Computed mutations of a nanobody against isopentenyl-diphosphate delta-isomerase

The target is isopentenyl-diphosphate delta-isomerase from Desulfobacterales, an enzyme that interconverts the two five-carbon building blocks of isoprenoids; the sequence shown may be one domain of it.

Target sequence: METVQEFVVLVDEQDRQIGIQAKQDVHSHNTPLHRAFSLFLFNPENRLLLQQRARIKKTWPLVWSNSCCGHPEPGESYEHAVIRRARFELGINVQKLHKISDYRYCFSKNGIVENEICPIFSGYYDGDVQPNQEEVESVKWIDWEAWVDETRRFPHRYSPWCIEETGIMASMDSFWSLGKIKQIGENPHRSRQCQRMLGAFYFL

The site combines several surfaces. One is the stretch near the target's N-terminus, from Glu2 to Val4 in a loop and on to Phe7 in a strand. Beside it lie Gln17 and the strand residues Gly19 and Ile20. A loop from Glu73 to Glu76 adds two acidic side chains around Pro74 and Gly75, and a helix presents His80, Ile83, Arg84 and Arg87.

The binder is a nanobody, a single antibody domain, numbered here sequentially along its chain.

Starting binder sequence: QVQLQESGGGLVQAGGSLRLSCAVSGIISRINAMYWYRQAPGKQRELVAIILKDGRAFYADSAKGRFTISRDNTKNTVYLQMDNLKPEDTAVYYCNALDDIDRYWGQGTQVTVSS

In silico complex, binder last:
């Protein structure tokens, strides 16, 4: 049981803070745009850590996803939030943390919307993780190349942001050499599930 | 590395006002945000107000319109001005600082609002 109320940071499409909202109240059928992050954690053998989200999670329970997701608190940097949640959910201190790409998504499932500016981070850890059973049902390590193939063959088995993020990362071995950083802030891809809802956020 | 000391709590009648202070010492140049939280007995510690390094302030709904967070950089002190106090505001109030490494808590100051 958490003893401290958590908040998320409400933002505009340029990631400028415009407000705060209690985390327990933010996810609904009309979720406002807020800050999040995604972490892809690798070991020395170039294997990605996947997590199965805990049964009690409000969004996408029991679904397999990337290593860790979370929300920066007001005044918290994205990097600090990644380090904090990796420690809390996986019992580790992330090494070699790097921002890979900006990312923006909006997905809906069972009447609940995730609507996030969600930069993608990579990290490194040599050793076993210690999953927090309140947040994480299971973990597994998977070879990166096998993972990319898995997401192409069976995308429905995983969180939709994890599938899109993997696609972005898989293209980026050549993309980083081309300097696509300026493309990141505009969120060039949105899911069809959220196109109507995003229109509502852009008007009025 | 950062020390926080709250003061200014006490007993006040409903409708009254109090000003809480949080004296900040130690390595303060890395502080990105200062917070006030409160905790009533048997309840979760809840956010009251935040002031960012750039001076922008944000408030929980329960505090909007009645409470004001501010700071005095010459005294390294953060304030919470509480007006039109209600019995529901009775709690221990905690100052909190966030830097890029850690979050620091004060020991708290009791505010009691009598009906």
């Amino acid at each position: 049981m958490e003893t401290v109320q958590e908040f998320v940071v409400l933002v505009d499409e340029q990631d400028r803070q415009i407000g705060i909202q209690a985390k327990q109240d933010v996810h609904s059928h009309n979720t406002p745009l807020h800050r999040a992050f995604s972490l892809f954690l690798f070991n020395p053998e170039n294997r990605l850590l996947l997590q199965q989200r805990a049964r009690i999670k409000k969004t996408w329970p029991l679904v397999w996803s990337n290593s860790c997701c979370g929300h920066p608190e007001p005044g918290e940097s994205y990097e600090h939030a990644v380090i904090r949640r990796a420690r809390f959910e996986l019992g580790i201190n992330v090494q070699k943390l790097h921002k890979i790409s900006d990312y923006r998504y909006c997905f809906s499932k069972n009447g609940i919307v995730e609507n996030e500016i969600c930069p993608i981070f990579s990290g490194y850890y040599d050793g076993d993780v210690q999953p927090n059973q309140e947040e994480v049902e299971s973990v597994k390590w998977i070879d990166w190349e096998a993972w990319v193939d898995e997401t192409r063959r069976f995308p429905h088995r995983y969180s939709p942001w994890c599938i899109e993020e993997t696609g972005i990362m898989a293209s980026m071995d050549s993309f980083w050499s081309l300097g696509k950083i300026k493309q990141i802030g505009e969120n060039p891809h949105r899911s069809r599930q959220c196109q109507r809802m995003l229109g509502a956020f852009y008007f009025l | 590395q950062v020390q926080l000391q709250e003061s200014g709590g006490g007993l006040v009648q409903a409708g009254g006002s109090l000003r809480l202070s949080c004296a900040v010492s130690g390595i303060i140049s890395r502080i990105n945000a200062m917070y006030w939280y409160r905790q009533a007995p048997g309840k979760q510690r809840e956010l009251v107000a935040i002031i960012l390094k750039d001076g922008r302030a944000f408030y929980a709904d329960s505090a909007k319109g009645r409470f004001t967070i501010s700071r005095d950089n010459t005294k390294n002190t953060v304030y919470l001005q509480m007006d039109n106090l209600k019995p529901e505001d009775t709690a221990v109030y905690y100052c909190n600082a966030l830097d890029d490494i850690d979050r620091y808590w004060g020991q708290g100051t009791q505010v009691t609002v009598s009906s």

In the starting model, the binder's framework residues Tyr37, Gln44, Arg45, Glu46, Leu47 and Trp105 cover target residues Thr3 to Phe7, with backbone hydrogen bonds from Arg45 and Leu47. CDR2 reaches Gln17, Gly19, Ile20 and Pro74, while CDR3 faces Glu73, Glu76 and His80. Every structure and every binding result described here comes from computation; none has been measured. Each mutant is compared with the current lead, which at the outset is the starting binder.

The first mutant combines Phe58Leu in CDR2 with Asp100Asn in CDR3. Phe58 packs against the target's Gln17, Gly19 and Ile20, and Asp100 lightly touches Ser77 and His80. Predicted binding is sharply reduced, and the current lead stays. Neither new side chain is placed with confidence. Leucine gives up an aromatic ring and asparagine a negative charge, but the pair does not show which loss matters.

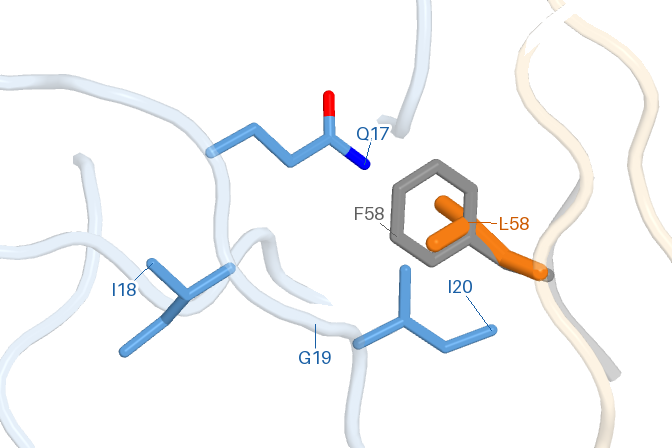
Close-up of Phe58Leu, with the old side chain gray, the new one orange and target residues Gln17, Ile18, Gly19 and Ile20 blue. Only one of the repeated predictions is pictured each time, with dashes for its possible hydrogen bonds; the text counts only contacts that most of the models share.

The next mutant carries Asp54Gly in CDR2 and Leu98Phe in CDR3. Asp54 has no steady contact with the target, whereas Leu98 packs on Glu76. The pair is predicted to destabilize the complex strongly, so it is not carried forward. The model is unsure where either new residue sits. Phenylalanine is bulkier than leucine and may fit poorly beside Glu76, though the effect cannot be divided between the two mutations.

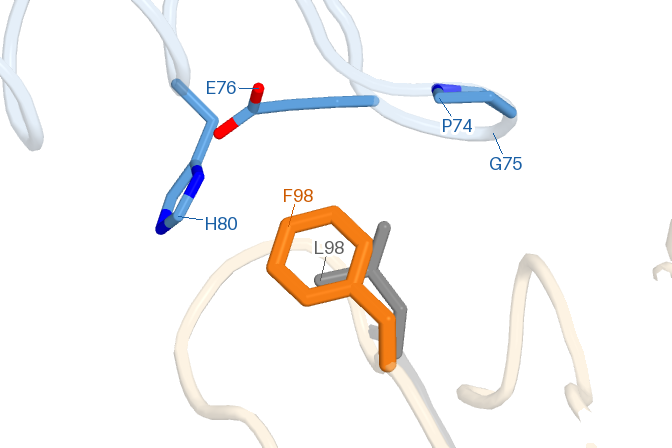
Close-up of Leu98Phe, with target residues Pro74, Gly75, Glu76 and His80 drawn.

Leu52Ile in CDR2 is then paired with Arg103Lys in CDR3. Leu52 makes only slight contact with the target's Gln17 and Gly75, while Arg103 forms a salt bridge with Glu73. This mutant is a far poorer predicted binder, and the current lead is unchanged. Neither replacement has a reliable position in the model. Lysine keeps the positive charge, so loss of charge cannot be the explanation, and the contacts do not settle which mutation is responsible.

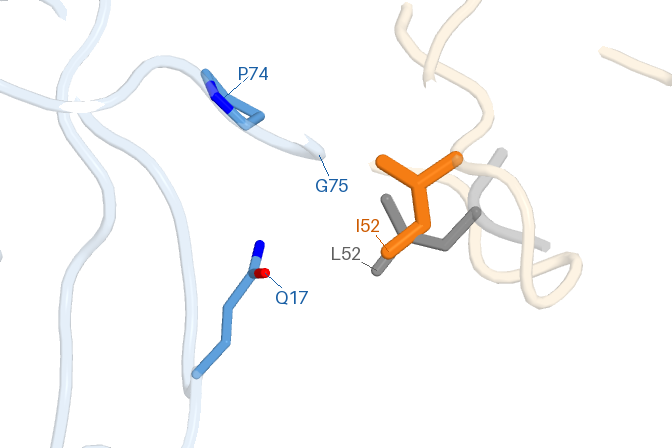
Close-up of Leu52Ile, with target residues Gln17, Pro74 and Gly75 drawn.

Tyr35Phe changes a single CDR1 residue. In the current lead, the Tyr35 side chain hydrogen-bonds to the backbone of the target's Pro74. Predicted affinity decreases, and tyrosine is retained. Phe35 packs on Pro74 but has no hydroxyl group, so the likely cost is a lost hydrogen bond that ring contact does not repay.

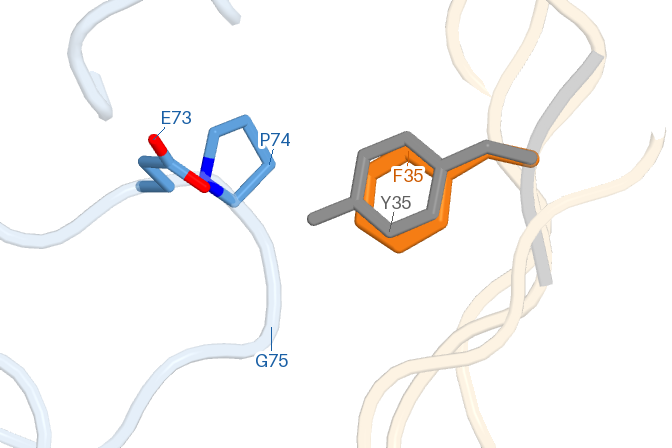
Close-up of Tyr35Phe, with target residues Glu73, Pro74 and Gly75 drawn.

Asp100Gln tests the CDR3 position near the target's helix by itself. Asp100 touches Ser77 and His80 only lightly. Even so, predicted binding falls steeply, and the mutation is dropped. The glutamine is not confidently placed. It is longer than aspartate and uncharged; a negative charge may be favored near His80, which can carry a positive one.

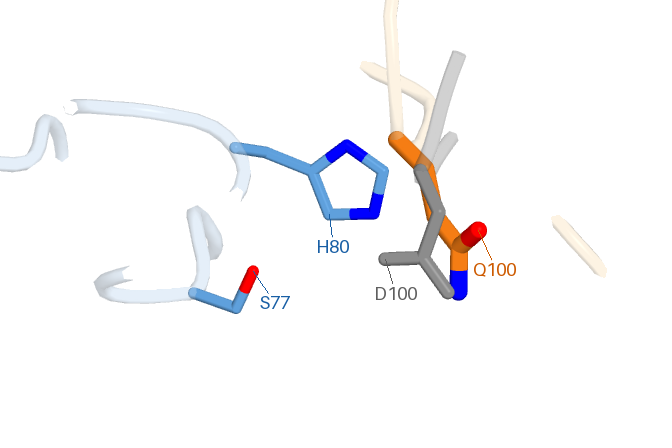
Close-up of Asp100Gln, with target residues Ser77 and His80 drawn.

Arg56His alters CDR2 where the arginine side chain hydrogen-bonds to the backbone of the target's Gln17. The mutant is predicted to be much less stable in complex, and Arg56 remains in the current lead. No dependable position emerges for the histidine. Being shorter than arginine, it probably cannot replace the contact with Gln17.

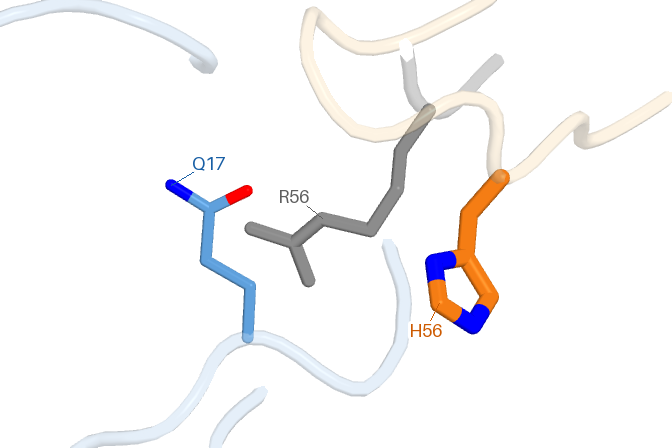
Close-up of Arg56His, with target residue Gln17 drawn.

Asp99Glu lengthens an acidic side chain in CDR3. Asp99 makes no more than marginal contact with the target's His80. Predicted affinity decreases by a large margin, and the current lead stands. The model gives no trustworthy placement for the glutamate. Since the charge is kept, the added length is a possible cause, but the contacts do not explain so large an effect.

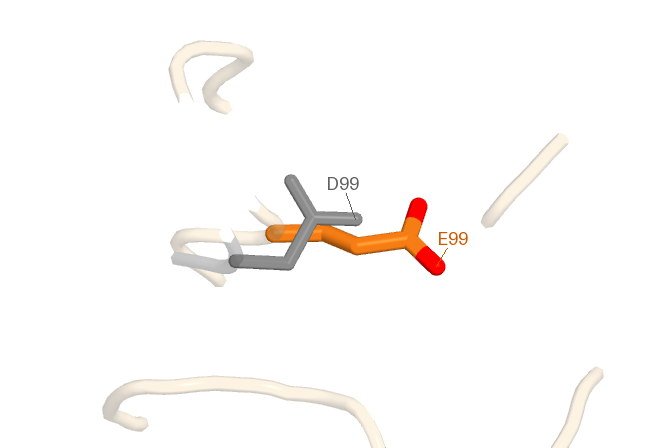
Close-up of Asp99Glu, where no target residue is close enough to be drawn.

Leu52Asp and Leu98Phe are made together. Leu52 lightly touches the target's Gln17 and Gly75, and Leu98 packs on Glu76. The double mutant is a poorer predicted binder and is set aside. Both new side chains are uncertain in the model. Aspartate brings a negative charge and phenylalanine more bulk to a site that already holds acidic residues, but the result cannot be assigned to either.

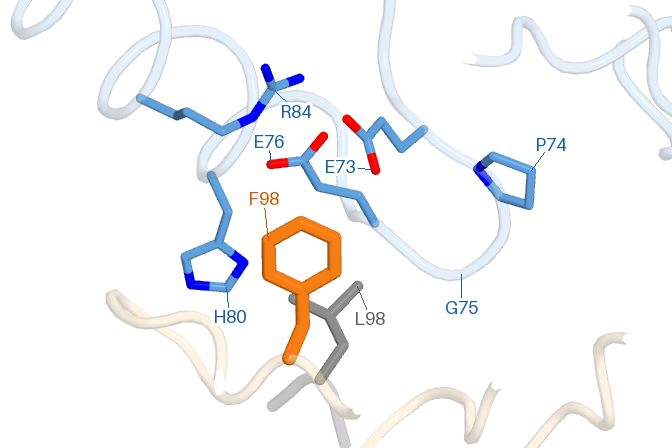
Close-up of Leu98Phe, with target residues Glu73, Pro74, Gly75, Glu76, His80 and Arg84 drawn.

Tyr35Ser returns to CDR1, where tyrosine hydrogen-bonds to the Pro74 backbone. This mutant is predicted to stabilize the complex, and it becomes the current lead. Ser35 itself has no steady contact with the target. Elsewhere, Phe58 gains packing on Ile18, while the backbone hydrogen bond from Leu47 to Gln5 disappears. Taken with the phenylalanine result, this suggests that the large ring is a burden here, one that the tyrosine hydrogen bond only partly offsets.

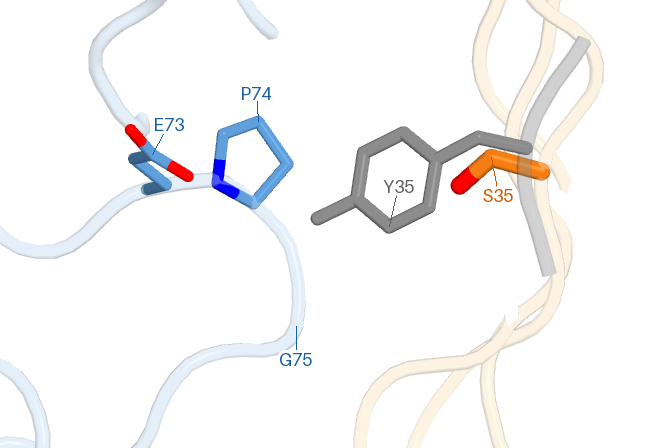
Close-up of Tyr35Ser, with target residues Glu73, Pro74 and Gly75 drawn.

Leu52Asp is now made alone, on the lead carrying Ser35. Leu52 still makes only slight contact with the target's Gln17 and Gly75. Predicted binding is essentially unchanged, so the leucine is kept. Asp52 settles on no steady partner, and Gln44 gains packing on Thr3. With so little contact at stake on either side, a small effect is reasonable.

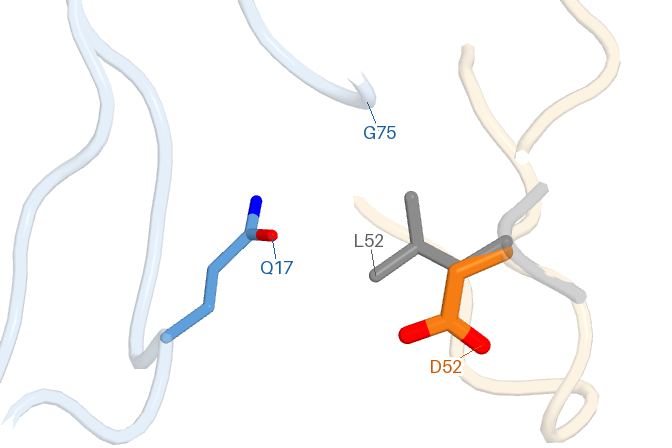
Close-up of Leu52Asp, with target residues Gln17 and Gly75 drawn.

Asp100Ser revisits the CDR3 residue that grazes the target's Ser77 and His80. The mutant is predicted to bind far less well, and Asp100 stays. The serine keeps only a faint contact with His80, while Gln44 gains packing on Thr3. Serine is small and polar but uncharged, which again fits the inference that the negative charge matters at this position.

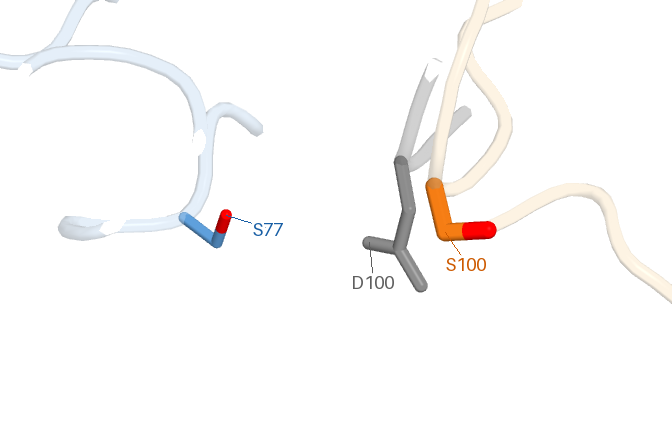
Close-up of Asp100Ser, with target residue Ser77 drawn.

Arg56Thr probes the CDR2 side chain that hydrogen-bonds to the backbone of Gln17. Predicted binding is reduced, and the current lead keeps its arginine. The threonine has no steady contact with the target. Like histidine, it is shorter than arginine, so the lost hydrogen bond to Gln17 is the likely reason.

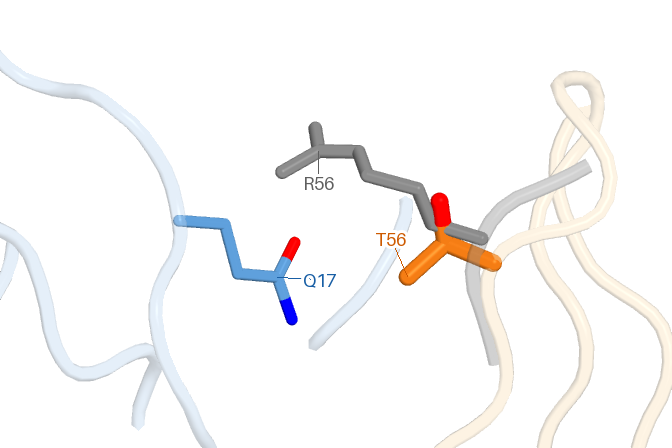
Close-up of Arg56Thr, with target residue Gln17 drawn.

The mutant that follows joins Ser35Tyr, which restores the original CDR1 residue, to Leu52Asp. Ser35 has no steady target contact, and Leu52 makes a slight one with Gln17 and Gly75. Together they are predicted to destabilize the complex severely, and neither is adopted. Neither side chain is confidently placed. Because Leu52Asp alone leaves the prediction unchanged on this same lead, the added loss points to Tyr35, perhaps through its bulk, at least when Asp52 is present.

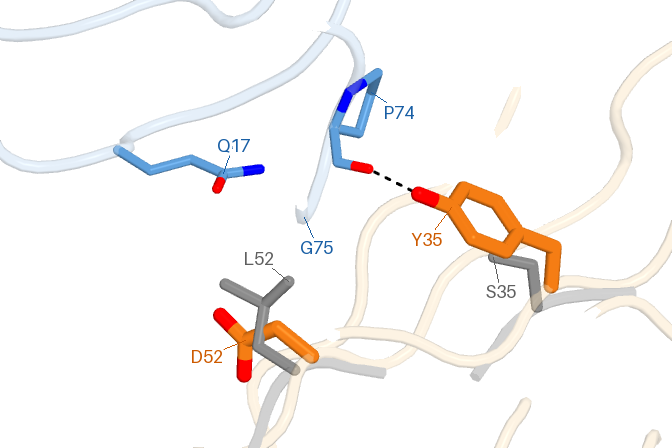
Close-up of Ser35Tyr and Leu52Asp, with target residues Gln17, Pro74 and Gly75 drawn.

Leu52Gln places a neutral polar side chain in CDR2, where leucine barely reaches Gln17 and Gly75. Predicted affinity increases, and the mutant becomes the current lead, now with Ser35 and Gln52. Gln52 hydrogen-bonds to the target's Gln17. The Leu47 backbone hydrogen bond to Gln5 returns, while Phe58 loses its packing on Ile18. A polar partner for Gln17 is the likely benefit.

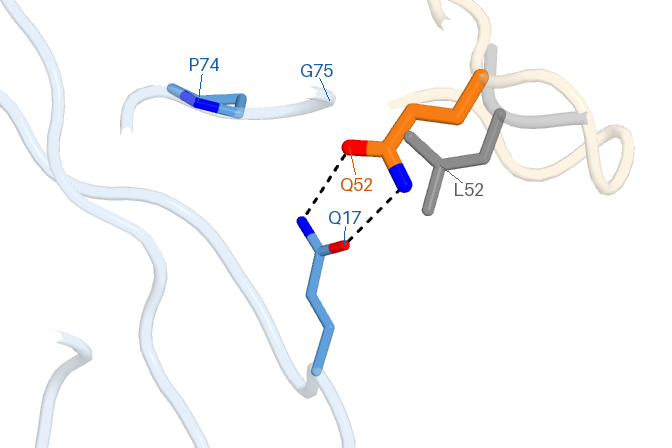
Close-up of Leu52Gln, with target residues Gln17, Pro74 and Gly75 drawn.

Asn32Asp in CDR1 is combined with Asp99Leu in CDR3. Asn32 packs on the target's Gly75, and Asp99 has no steady contact in this lead. The double mutant is a better predicted binder, and both mutations are carried forward. Asp32 only grazes Gly75, and Leu99 still lacks a steady contact. The gains lie nearby: Gln52 packs on Gly75, and Asp100 and Ile101 pack on His80. In exchange, Leu98 loses packing on Gly75 and Ile101 its backbone hydrogen bond to His80. The benefit may come from this rearrangement, but it cannot be credited to either mutation.

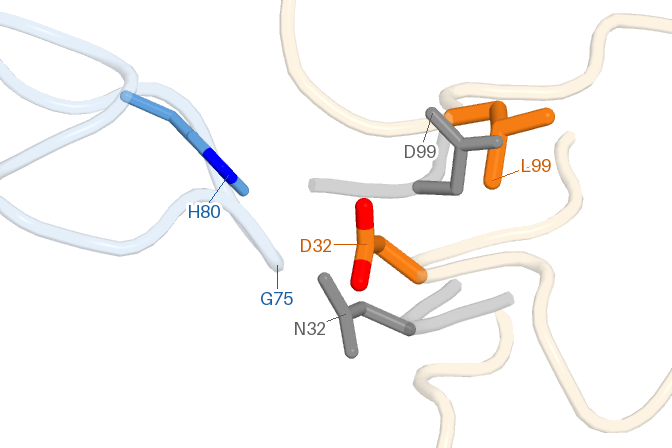
Close-up of Asn32Asp and Asp99Leu, with target residues Gly75 and His80 drawn.

Gln52Asp changes CDR2 once more. In the current lead, the Gln52 side chain hydrogen-bonds to Gln17 and to the backbone of Gly75, and it also packs on Gly75. Predicted binding drops sharply, and Gln52 is kept. Asp52 has no steady target contact, and the Leu47 backbone hydrogen bond to Gln5 is lost, despite new packing of Phe58 on Ile18 and Ala60 on Phe7. The shorter, charged side chain probably cannot replace glutamine's contacts.

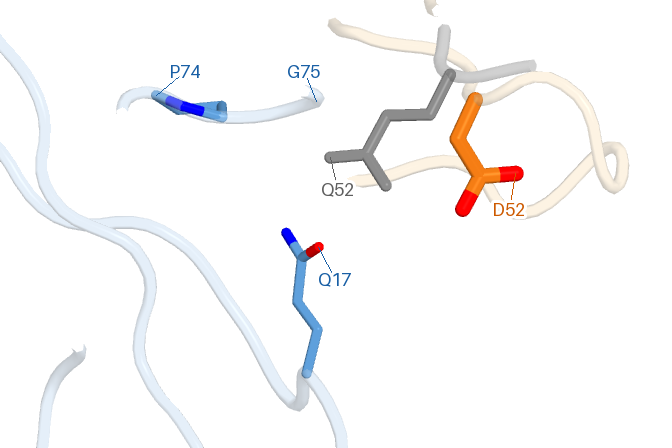
Close-up of Gln52Asp, with target residues Gln17, Pro74 and Gly75 drawn.

The best design overall therefore carries Asn32Asp, Tyr35Ser, Leu52Gln and Asp99Leu. It is predicted to bind far better than the starting binder, with a confidently modelled interface.

Best design sequence: QVQLQESGGGLVQAGGSLRLSCAVSGIISRIDAMSWYRQAPGKQRELVAIIQKDGRAFYADSAKGRFTISRDNTKNTVYLQMDNLKPEDTAVYYCNALLDIDRYWGQGTQVTVSS

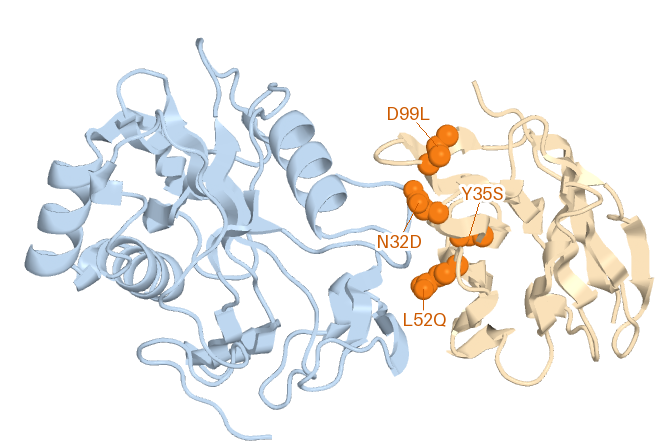
The whole complex, with the target pale blue, the binder pale orange and the side chains that differ from the start shown as orange spheres.

For this target, the predictions favor a binder that keeps the framework surface over Thr3 to Phe7, where Tyr37, Leu47 and Trp105 supply packing and Arg45 and Leu47 supply backbone hydrogen bonds; these residues were never varied. In CDR2, position 56 favors a long arginine that reaches the Gln17 backbone, since histidine and threonine both do worse. Position 52 favors glutamine, a neutral polar side chain that can engage Gln17 and Gly75. Aspartate there is neutral in place of leucine but costly in place of glutamine. In CDR1, position 35 favors small serine over tyrosine or phenylalanine.

In CDR3, position 100 favors aspartate near His80: glutamine and serine each fare far worse alone, and asparagine does so alongside another change. Ile101 packs on His80, Ile83, Arg84 and Arg87 in the best model, so a greasy side chain suits that helix, though no alternative was tried. Arg103 pairs with Glu73, and Leu98 packs on Glu76; replacing either is best avoided, with the caution that both were changed only in combination. The same doubt covers Phe58, which packs on Gln17, Gly19 and Ile20. Glutamate at position 99 is disfavored, while leucine there is supported only together with Asp32.